# Notebook: a minibinder for the YCII-related domain-containing protein from *Streptomyces*

Target, YCII-related domain-containing protein: MFLVHVPIRPRRPEAEIPDSAAELIALSCAGRDDFEHVSVHPHALPHPVIGFYVRAESLSEARAAALSLWRRASSNLVQLQGWEPLRAESPLFRPDLETGAP

Starting binder, which is the first reference: SSEEAFRELKLLFDEMEKIMIAMKKDKPPKKYRRLFMAVLDEFIAVIKKLKGEWLKKVFKPIKPKDEEDFEEIYDEFRKIFEHYEKRLRKKQ

Predicted structure:
């Protein structure tokens, strides 16, 4: 199982993350075999973060699954349509976290 | 950067805390133990990329049996997080 972080950016300055975002996303994603759990970090800096817990065979597969789960949730939930995903990331494969190393 | 690494540690630690709270509720879903271990693995990965002496003390194989074991692990990693938080403040 992988934890994949998806930072999100507002498409408009008035966009808000609903208080129930985690429940709404979980309900939208519950039919997917690769979905385990979701967390929402509305106050993370510099951008809010959606954490997808996914069943996958690799990190590459997990990153793709997380973006697919975001697309499913945002297509079903008007409250999320004001947000765009920036990337799908995991600390396990972020070489820039240490010192900004190349 | 060190700032980005600390932001990631804080995000992962906040998630560990939420999972611990959920595991203390009556009849918690069985998945929360798996979720905690996934977050813990990510936290350890970030720490391993940071240069520091903490690596030697913390990273024996972790096999929690019950909620008390999870609480003990959470408390240990809280001390690690607070250590890095303090070091980052001194470098600002």
């Amino acid at each position: 199982m992988f934890l994949v972080h998806v930072p999100i950016r507002p498409r408009r300055p008035e966009a808000e993350i609903p208080d129930s975002a985690a429940e709404l996303i979980a309900l939208s994603c519950a039919g997917r075999d690769d979905f385990e759990h979701v967390s929402v970090h509305p106050h993370a800096l510099p951008h809010p973060v959606i954490g997808f817990y996914v069943r996958a065979e690799s990190l590459s597969e997990a990153r793709a699954a997380a973006l697919s789960l975001w697309r499913r949730a945002s297509s079903n939930l008007v409250q999320l349509q004001g947000w765009e995903p920036l990337r799908a990331e995991s600390p396990l494969f972020r070489p820039d976290l240490e010192t900004g190393a190349p | 950067s060190s700032e980005e690494a600390f932001r990631e540690l804080k995000l992962l630690f906040d998630e560990m805390e939420k999972i611990m709270i959920a595991m203390k509720k009556d009849k918690p879903p069985k998945k929360y133990r798996r979720l905690f271990m996934a977050v813990l693995d990510e936290f350890i990965a970030v720490i391993k990329k940071l240069k520091g002496e903490w690596l030697k003390k913390v990273f024996k194989p972790i096999k929690p049996k019950d909620e008390e074991d999870f609480e003990e692990i959470y408390d240990e990693f809280r001390k690690i997080f607070e250590h890095y938080e303090k070091r980052l403040r001194k470098k600002q």

Every structure and every binding effect described here was computed; none was measured.

## Helix 1 over the target's S39, H41 and Y53

Trial 1 tested the replacement E15R, in helix 1 of the binder. The variant was expected to be a much weaker binder, and the reference stayed as it was. E15 had hydrogen-bonded to the target's S39, H41 and Y53 and packed against H41 and Y53. With R15 the model gave no trustworthy placement of the binder, so no new contacts could be read. A likely reason is that a long, positively charged side chain could not stand in for an acid here.

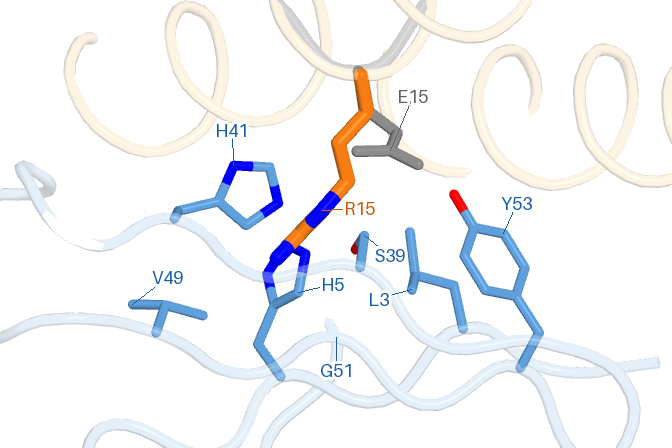
Close-up of E15R laid onto the earlier design's pose, with the old side chain gray, the new one orange and the target's L3, H5, S39, H41, V49, G51 and Y53 blue. Throughout, dashed lines are the polar contacts of just the one model drawn; the text counts only contacts that most of the models share.

Trial 2 put a different residue at the same place, E15D. This replacement was expected to enhance affinity, and D15 was carried forward in the new reference. D15 kept the hydrogen bonds to the target's S39, H41 and Y53 but no longer packed on H41 and Y53. Elsewhere, K31 lost its hydrogen bond to H37, E42 lost its bond to S90, and A45 no longer packed on L92. The gain came despite those losses; perhaps the shorter acid kept the needed charge with less bulk to fit in.

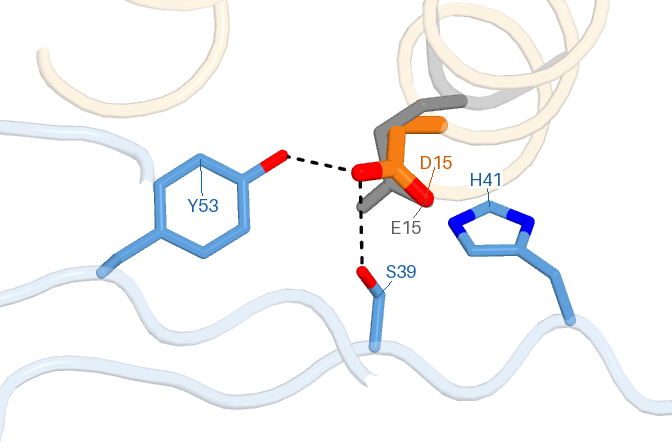
Close-up of E15D with the target's S39, H41 and Y53.

## The loop at P91 and L92, and neighboring R94

Trial 3 moved to helix 2 with E42N. The variant was expected to be a stronger binder than the reference, so N42 joined D15 in the next one. Both E42 and N42 packed on the target's L3, P91 and L92, and both side chains hydrogen-bonded to the backbone of L92. Around them, A45 regained its packing on L92 and K49 packed on R94, while K18 lost its bond to the backbone of V40. One inference is that a neutral polar group sits more easily than a charged one among these largely nonpolar neighbors.

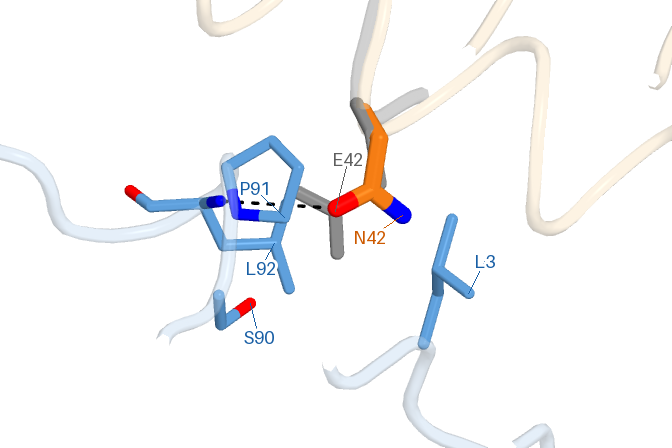
Close-up of E42N with the target's L3, S90, P91 and L92.

Trial 4 tested E8T, in helix 1. It was expected to bind about as well as the reference, which was kept. E8 had formed a salt bridge with the target's R94 and a hydrogen bond to H5, but it also lay near the like-charged E89. T8 gave up these polar contacts and packed on P91 and L97 instead, and the backbone of S1 hydrogen-bonded with that of D96. The lost attraction was probably offset by relief from E89 and by the new packing.

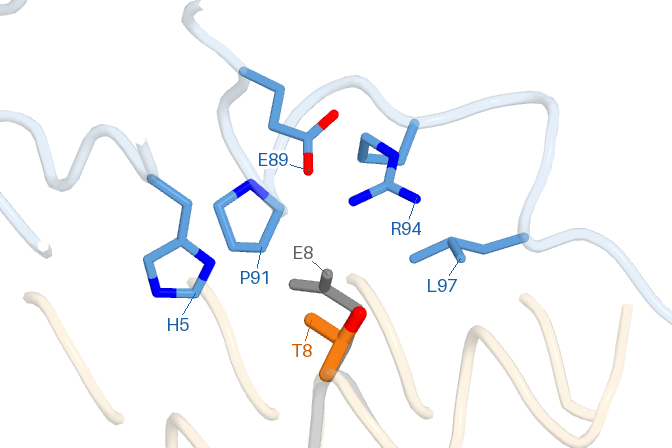
Close-up of E8T with the target's H5, E89, P91, R94 and L97.

## Helix 2 over M1, H37 and Y53, and the far part of helix 1

Trial 5 tested L35I, in helix 2. No real change in affinity was expected, and the reference stood. L35 and I35 packed on the same three target residues, M1, H37 and Y53. The two side chains are equally greasy and have the same number of atoms, which probably explains the tie.

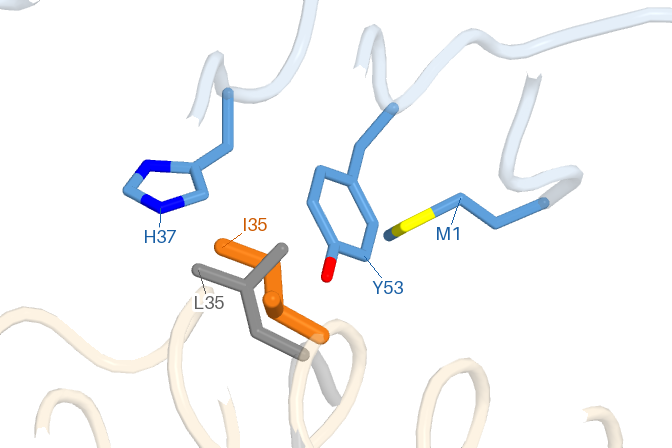
Close-up of L35I with the target's M1, H37 and Y53.

Trial 6 tested M23L, late in helix 1. The variant was expected to match the reference, which was not updated. Neither M23 nor L23 held a steady contact with the target. The one difference noted was at a distance, where K49 stopped packing on the target's E98. Exchanging one nonpolar side chain for another away from the interface would be expected to matter little.

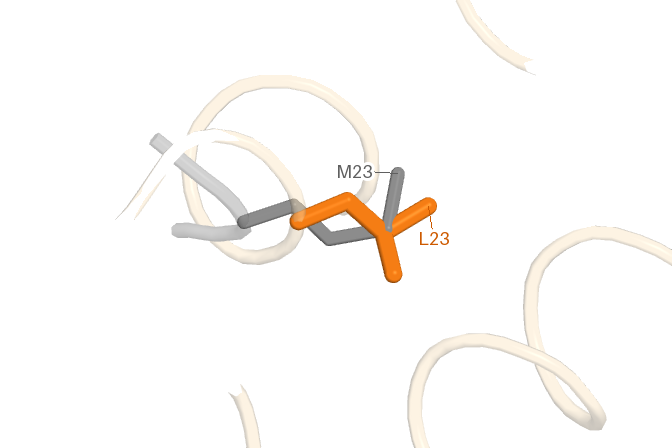
Close-up of M23L, where no target residue is near enough to be drawn.

## Two target loops: L92 and L45

Trial 7 returned to helix 2 with N42I. This replacement was expected to reduce affinity, and N42 stayed in the reference. I42 still packed on the target's L3 and L92, but it lost P91 and the hydrogen bond to the backbone of L92. Nearby, L12 came off P91, A45 came off L92, and K49 exchanged its packing on R94 for a bond to the backbone of L92. K18 regained its bond to the backbone of V40. The greasy side chain could not replace the polar contact of N42, which may account for the drop.

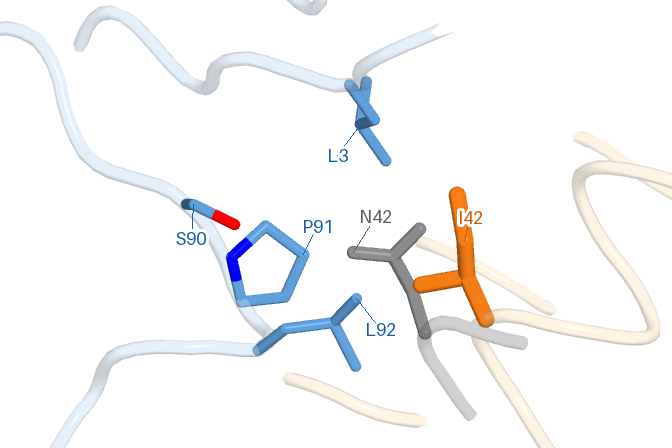
Close-up of N42I with the target's L3, S90, P91 and L92.

Trial 8 tested R7I, in helix 1. Affinity was expected to hold steady, and the reference was retained. R7 had packed on the target's L45 and hydrogen-bonded to its backbone, whereas I7 made only slight contact with L45. The model therefore seems to give this polar contact little weight.

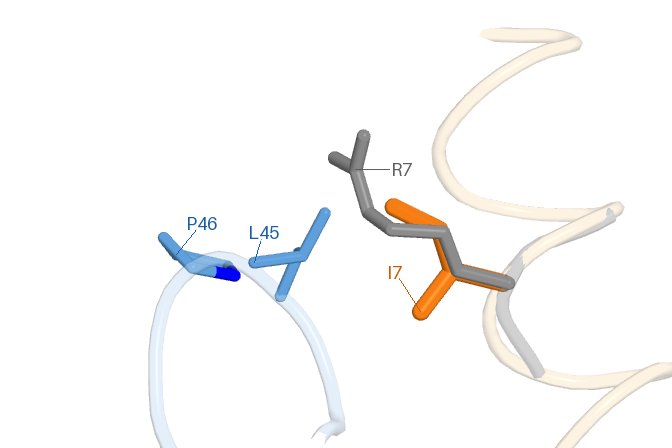
Close-up of R7I with the target's L45 and P46.

Trial 9 tested D41I, in helix 2. It was expected to be neither a stronger nor a weaker binder, so the reference did not change. D41 and I41 both sat at the margin, with only slight contact to the target's L92. A38 gained packing on Y53, while N42 lost its bond to the backbone of L92. A side chain with so little contact probably has little influence, whether charged or greasy.

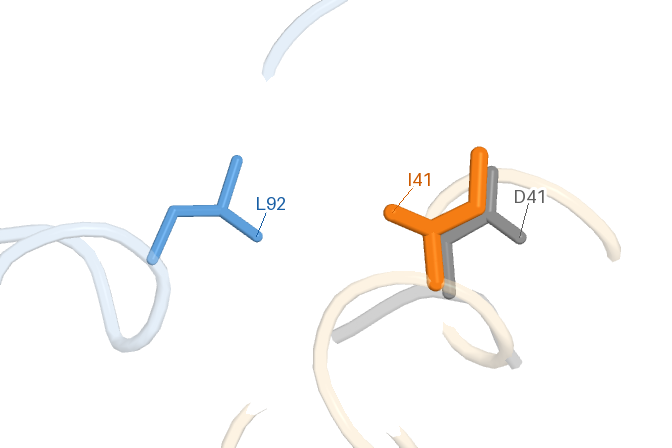
Close-up of D41I with the target's L92.

## Helix 2 between E36 and Y53

Trial 10 tested R34I. The expected affinity was much the same, and R34 remained. R34 had formed a salt bridge with the target's E36 while lying close to the like-charged R55; I34 packed on M1 instead. N42 gained a hydrogen bond to S90 but lost its packing on L3 and its bond to the backbone of L92, and L12 came off P91. Losing one attraction and one repulsion together may have left little net effect.

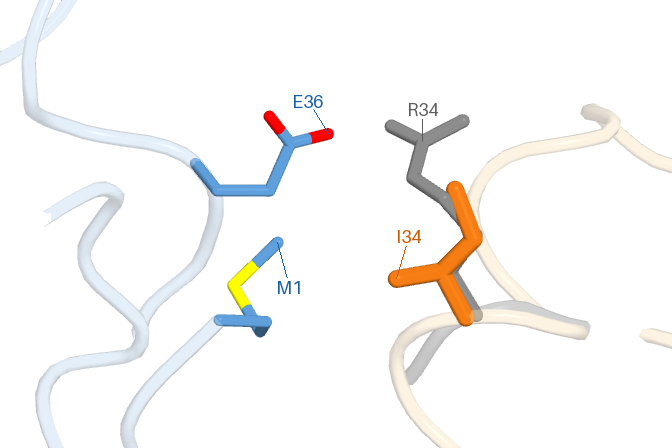
Close-up of R34I with the target's M1 and E36.

Trial 11 tested V39T. Again no clear change in affinity was expected, and V39 stayed. V39 had packed on the target's Y53; T39 hydrogen-bonded to Y53 and packed on L3. N42 lost its bond to the backbone of L92. Valine and threonine are close in size, and the new polar contact may have made up for the lost packing.

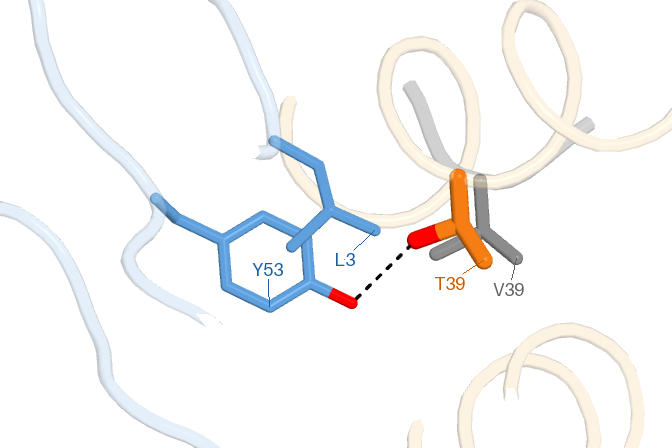
Close-up of V39T with the target's L3 and Y53.

## Position 15 again, then both ends of the helix 2 contact

Trial 12 tested D15Y, in helix 1. The variant was expected to be a much weaker binder, and D15 was kept. The hydrogen bonds to the target's S39, H41 and Y53 disappeared, the whole binder shifted, and Y15 packed on P95. E8 lost its contacts with H5 and R94, E4 moved away from the like-charged D96, and A38 packed on Y53. A bulky, uncharged ring was probably a poor substitute for a small acid.

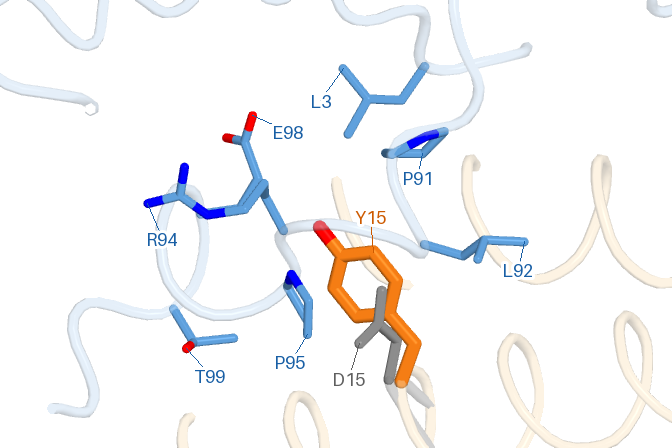
Close-up of D15Y, the old binder laid onto the new pose, with the target's L3, P91, L92, R94, P95, E98 and T99.

Trial 13 tested K31R, in helix 2. It was expected to bind on a par with the reference, which stood. K31 had only slight contact with the target's E36 and H37, and R31 had only slight contact with E36. Both side chains are positively charged, which suits a spot near an acid.

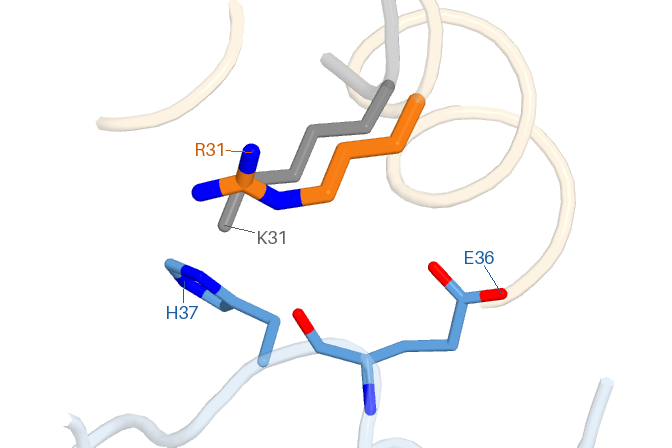
Close-up of K31R with the target's E36 and H37.

Trial 14 tested V46I, also in helix 2. Affinity was expected to be essentially unchanged, and V46 remained. V46 had packed on the target's P91 and L97; I46 kept P91 but lost L97. The extra carbon brought no visible new contact, and the nonpolar character was preserved.

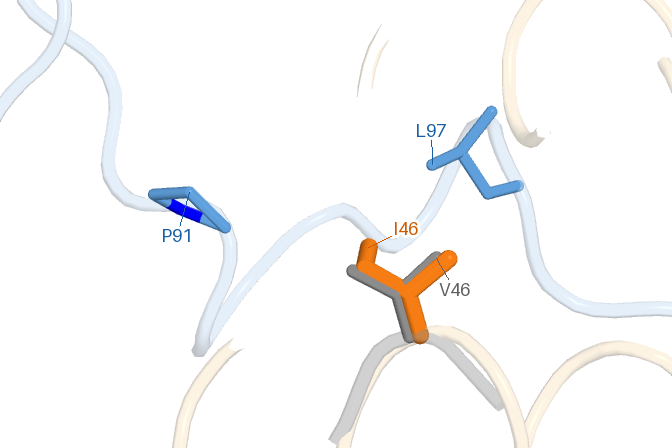
Close-up of V46I with the target's P91 and L97.

## Helix 1 from its middle to the chain start

Trial 15 tested D15Q. The variant was expected to be a much weaker binder, so D15 stayed. D15 had hydrogen-bonded to the target's S39, H41 and Y53, but with Q15 the model again found no dependable placement. Glutamine is polar yet uncharged, which suggests that polarity without the negative charge is not enough here.

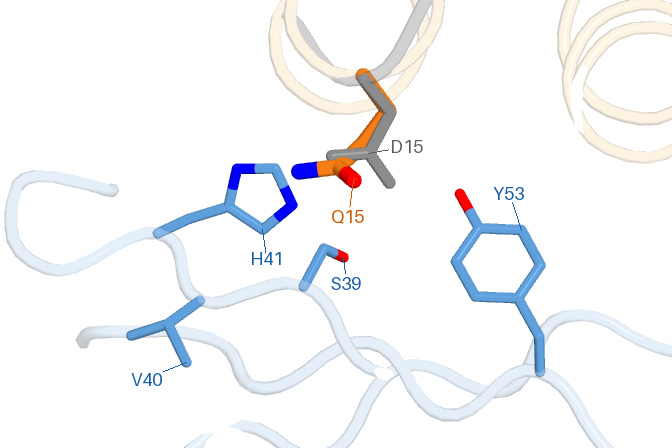
Close-up of D15Q laid onto the earlier design's pose, with the target's S39, V40, H41 and Y53.

Trial 16 tested S1R, in the loop before helix 1. This replacement was expected to reduce affinity, and S1 was retained. S1 had made slight contact with the target's D96 and L97, while R1 packed on P102. Those contacts do not explain the loss, since a positive charge near D96 might have been thought helpful.

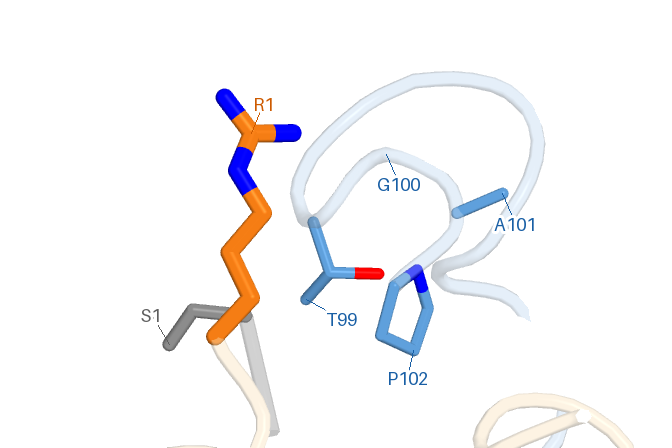
Close-up of S1R with the target's T99, G100, A101 and P102.

Trial 17 tested L11G, in helix 1. A much weaker binder was expected, and L11 stayed. L11 had packed on the target's H5, H41 and V49; with G11 no reliable pose emerged. Glycine has no side chain to fill that space, which is the likely problem.

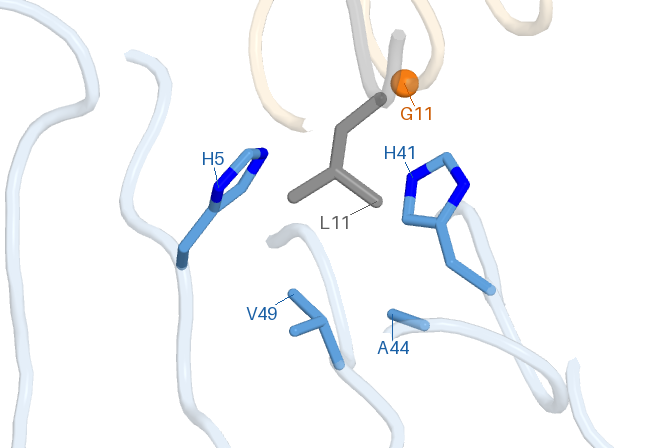
Close-up of L11G with the target's H5, H41, A44 and V49.

## Helix 2 beside E36 and H37

Trial 18 tested K31N. It was expected to be a weaker binder, and K31 was kept. N31 formed a hydrogen bond to the target's E36, where K31 had made only slight contact with E36 and H37. A38 gained packing on Y53, but N42 came off L3. The new bond did not bring a gain, perhaps because the positive charge near E36 was gone.

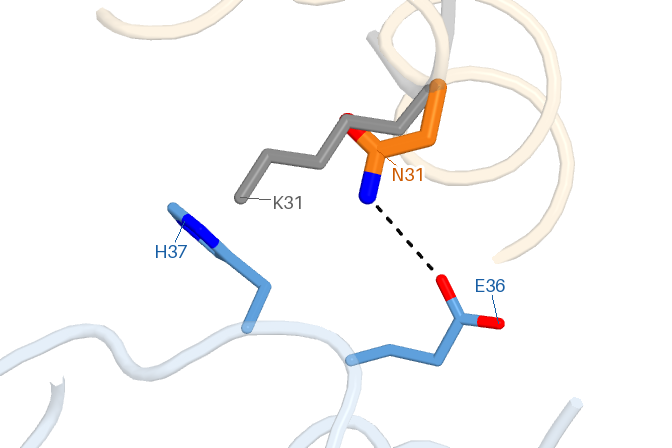
Close-up of K31N with the target's E36 and H37.

## The final design

The overall best was the reference from trial 3, which carries E15D and E42N. It is expected to be a far stronger binder than the starting design.

Final binder: SSEEAFRELKLLFDDMEKIMIAMKKDKPPKKYRRLFMAVLDNFIAVIKKLKGEWLKKVFKPIKPKDEEDFEEIYDEFRKIFEHYEKRLRKKQ

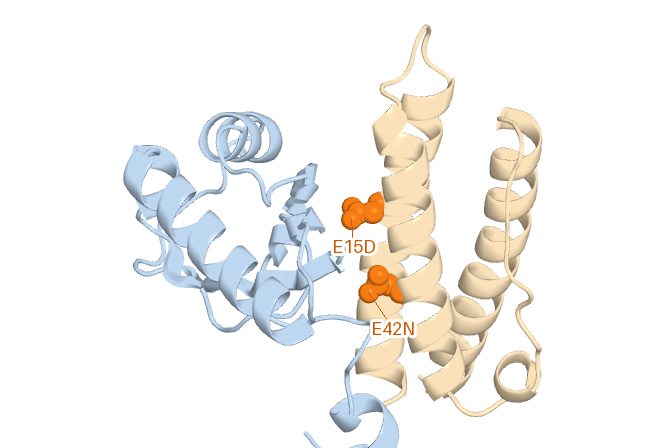
The whole final complex, with the target pale blue, the binder pale orange and the side chains that differ from the start shown as orange spheres.

## What this target wants from a binder

The predictions favor a small acid at position 15, facing the target's S39, H41 and Y53. Aspartate was preferred to glutamate, while arginine, tyrosine and glutamine were all strongly disfavored. Beside it, position 11 calls for a sizeable nonpolar side chain against H5, H41 and V49; glycine is to be avoided, though no other substitute was tried.

At position 42, the predictions favor a neutral polar side chain that can pack on L3, P91 and L92 and also bond to the backbone of L92. Asparagine did better than glutamate or isoleucine. That bond cannot be the whole story, because glutamate made it too, and it vanished in several variants that were expected to hold their affinity.

Nonpolar packing suits position 35 over M1, H37 and Y53, and position 46 over P91; at both, a close relative served equally well. Position 39 accepted valine or threonine beside Y53. Near E36, a positive charge at position 31 looks safer than asparagine. Positions 7, 8, 34 and 41 tolerated the changes tried, so they offer some freedom. At position 1, arginine is best avoided, for reasons the contacts leave open.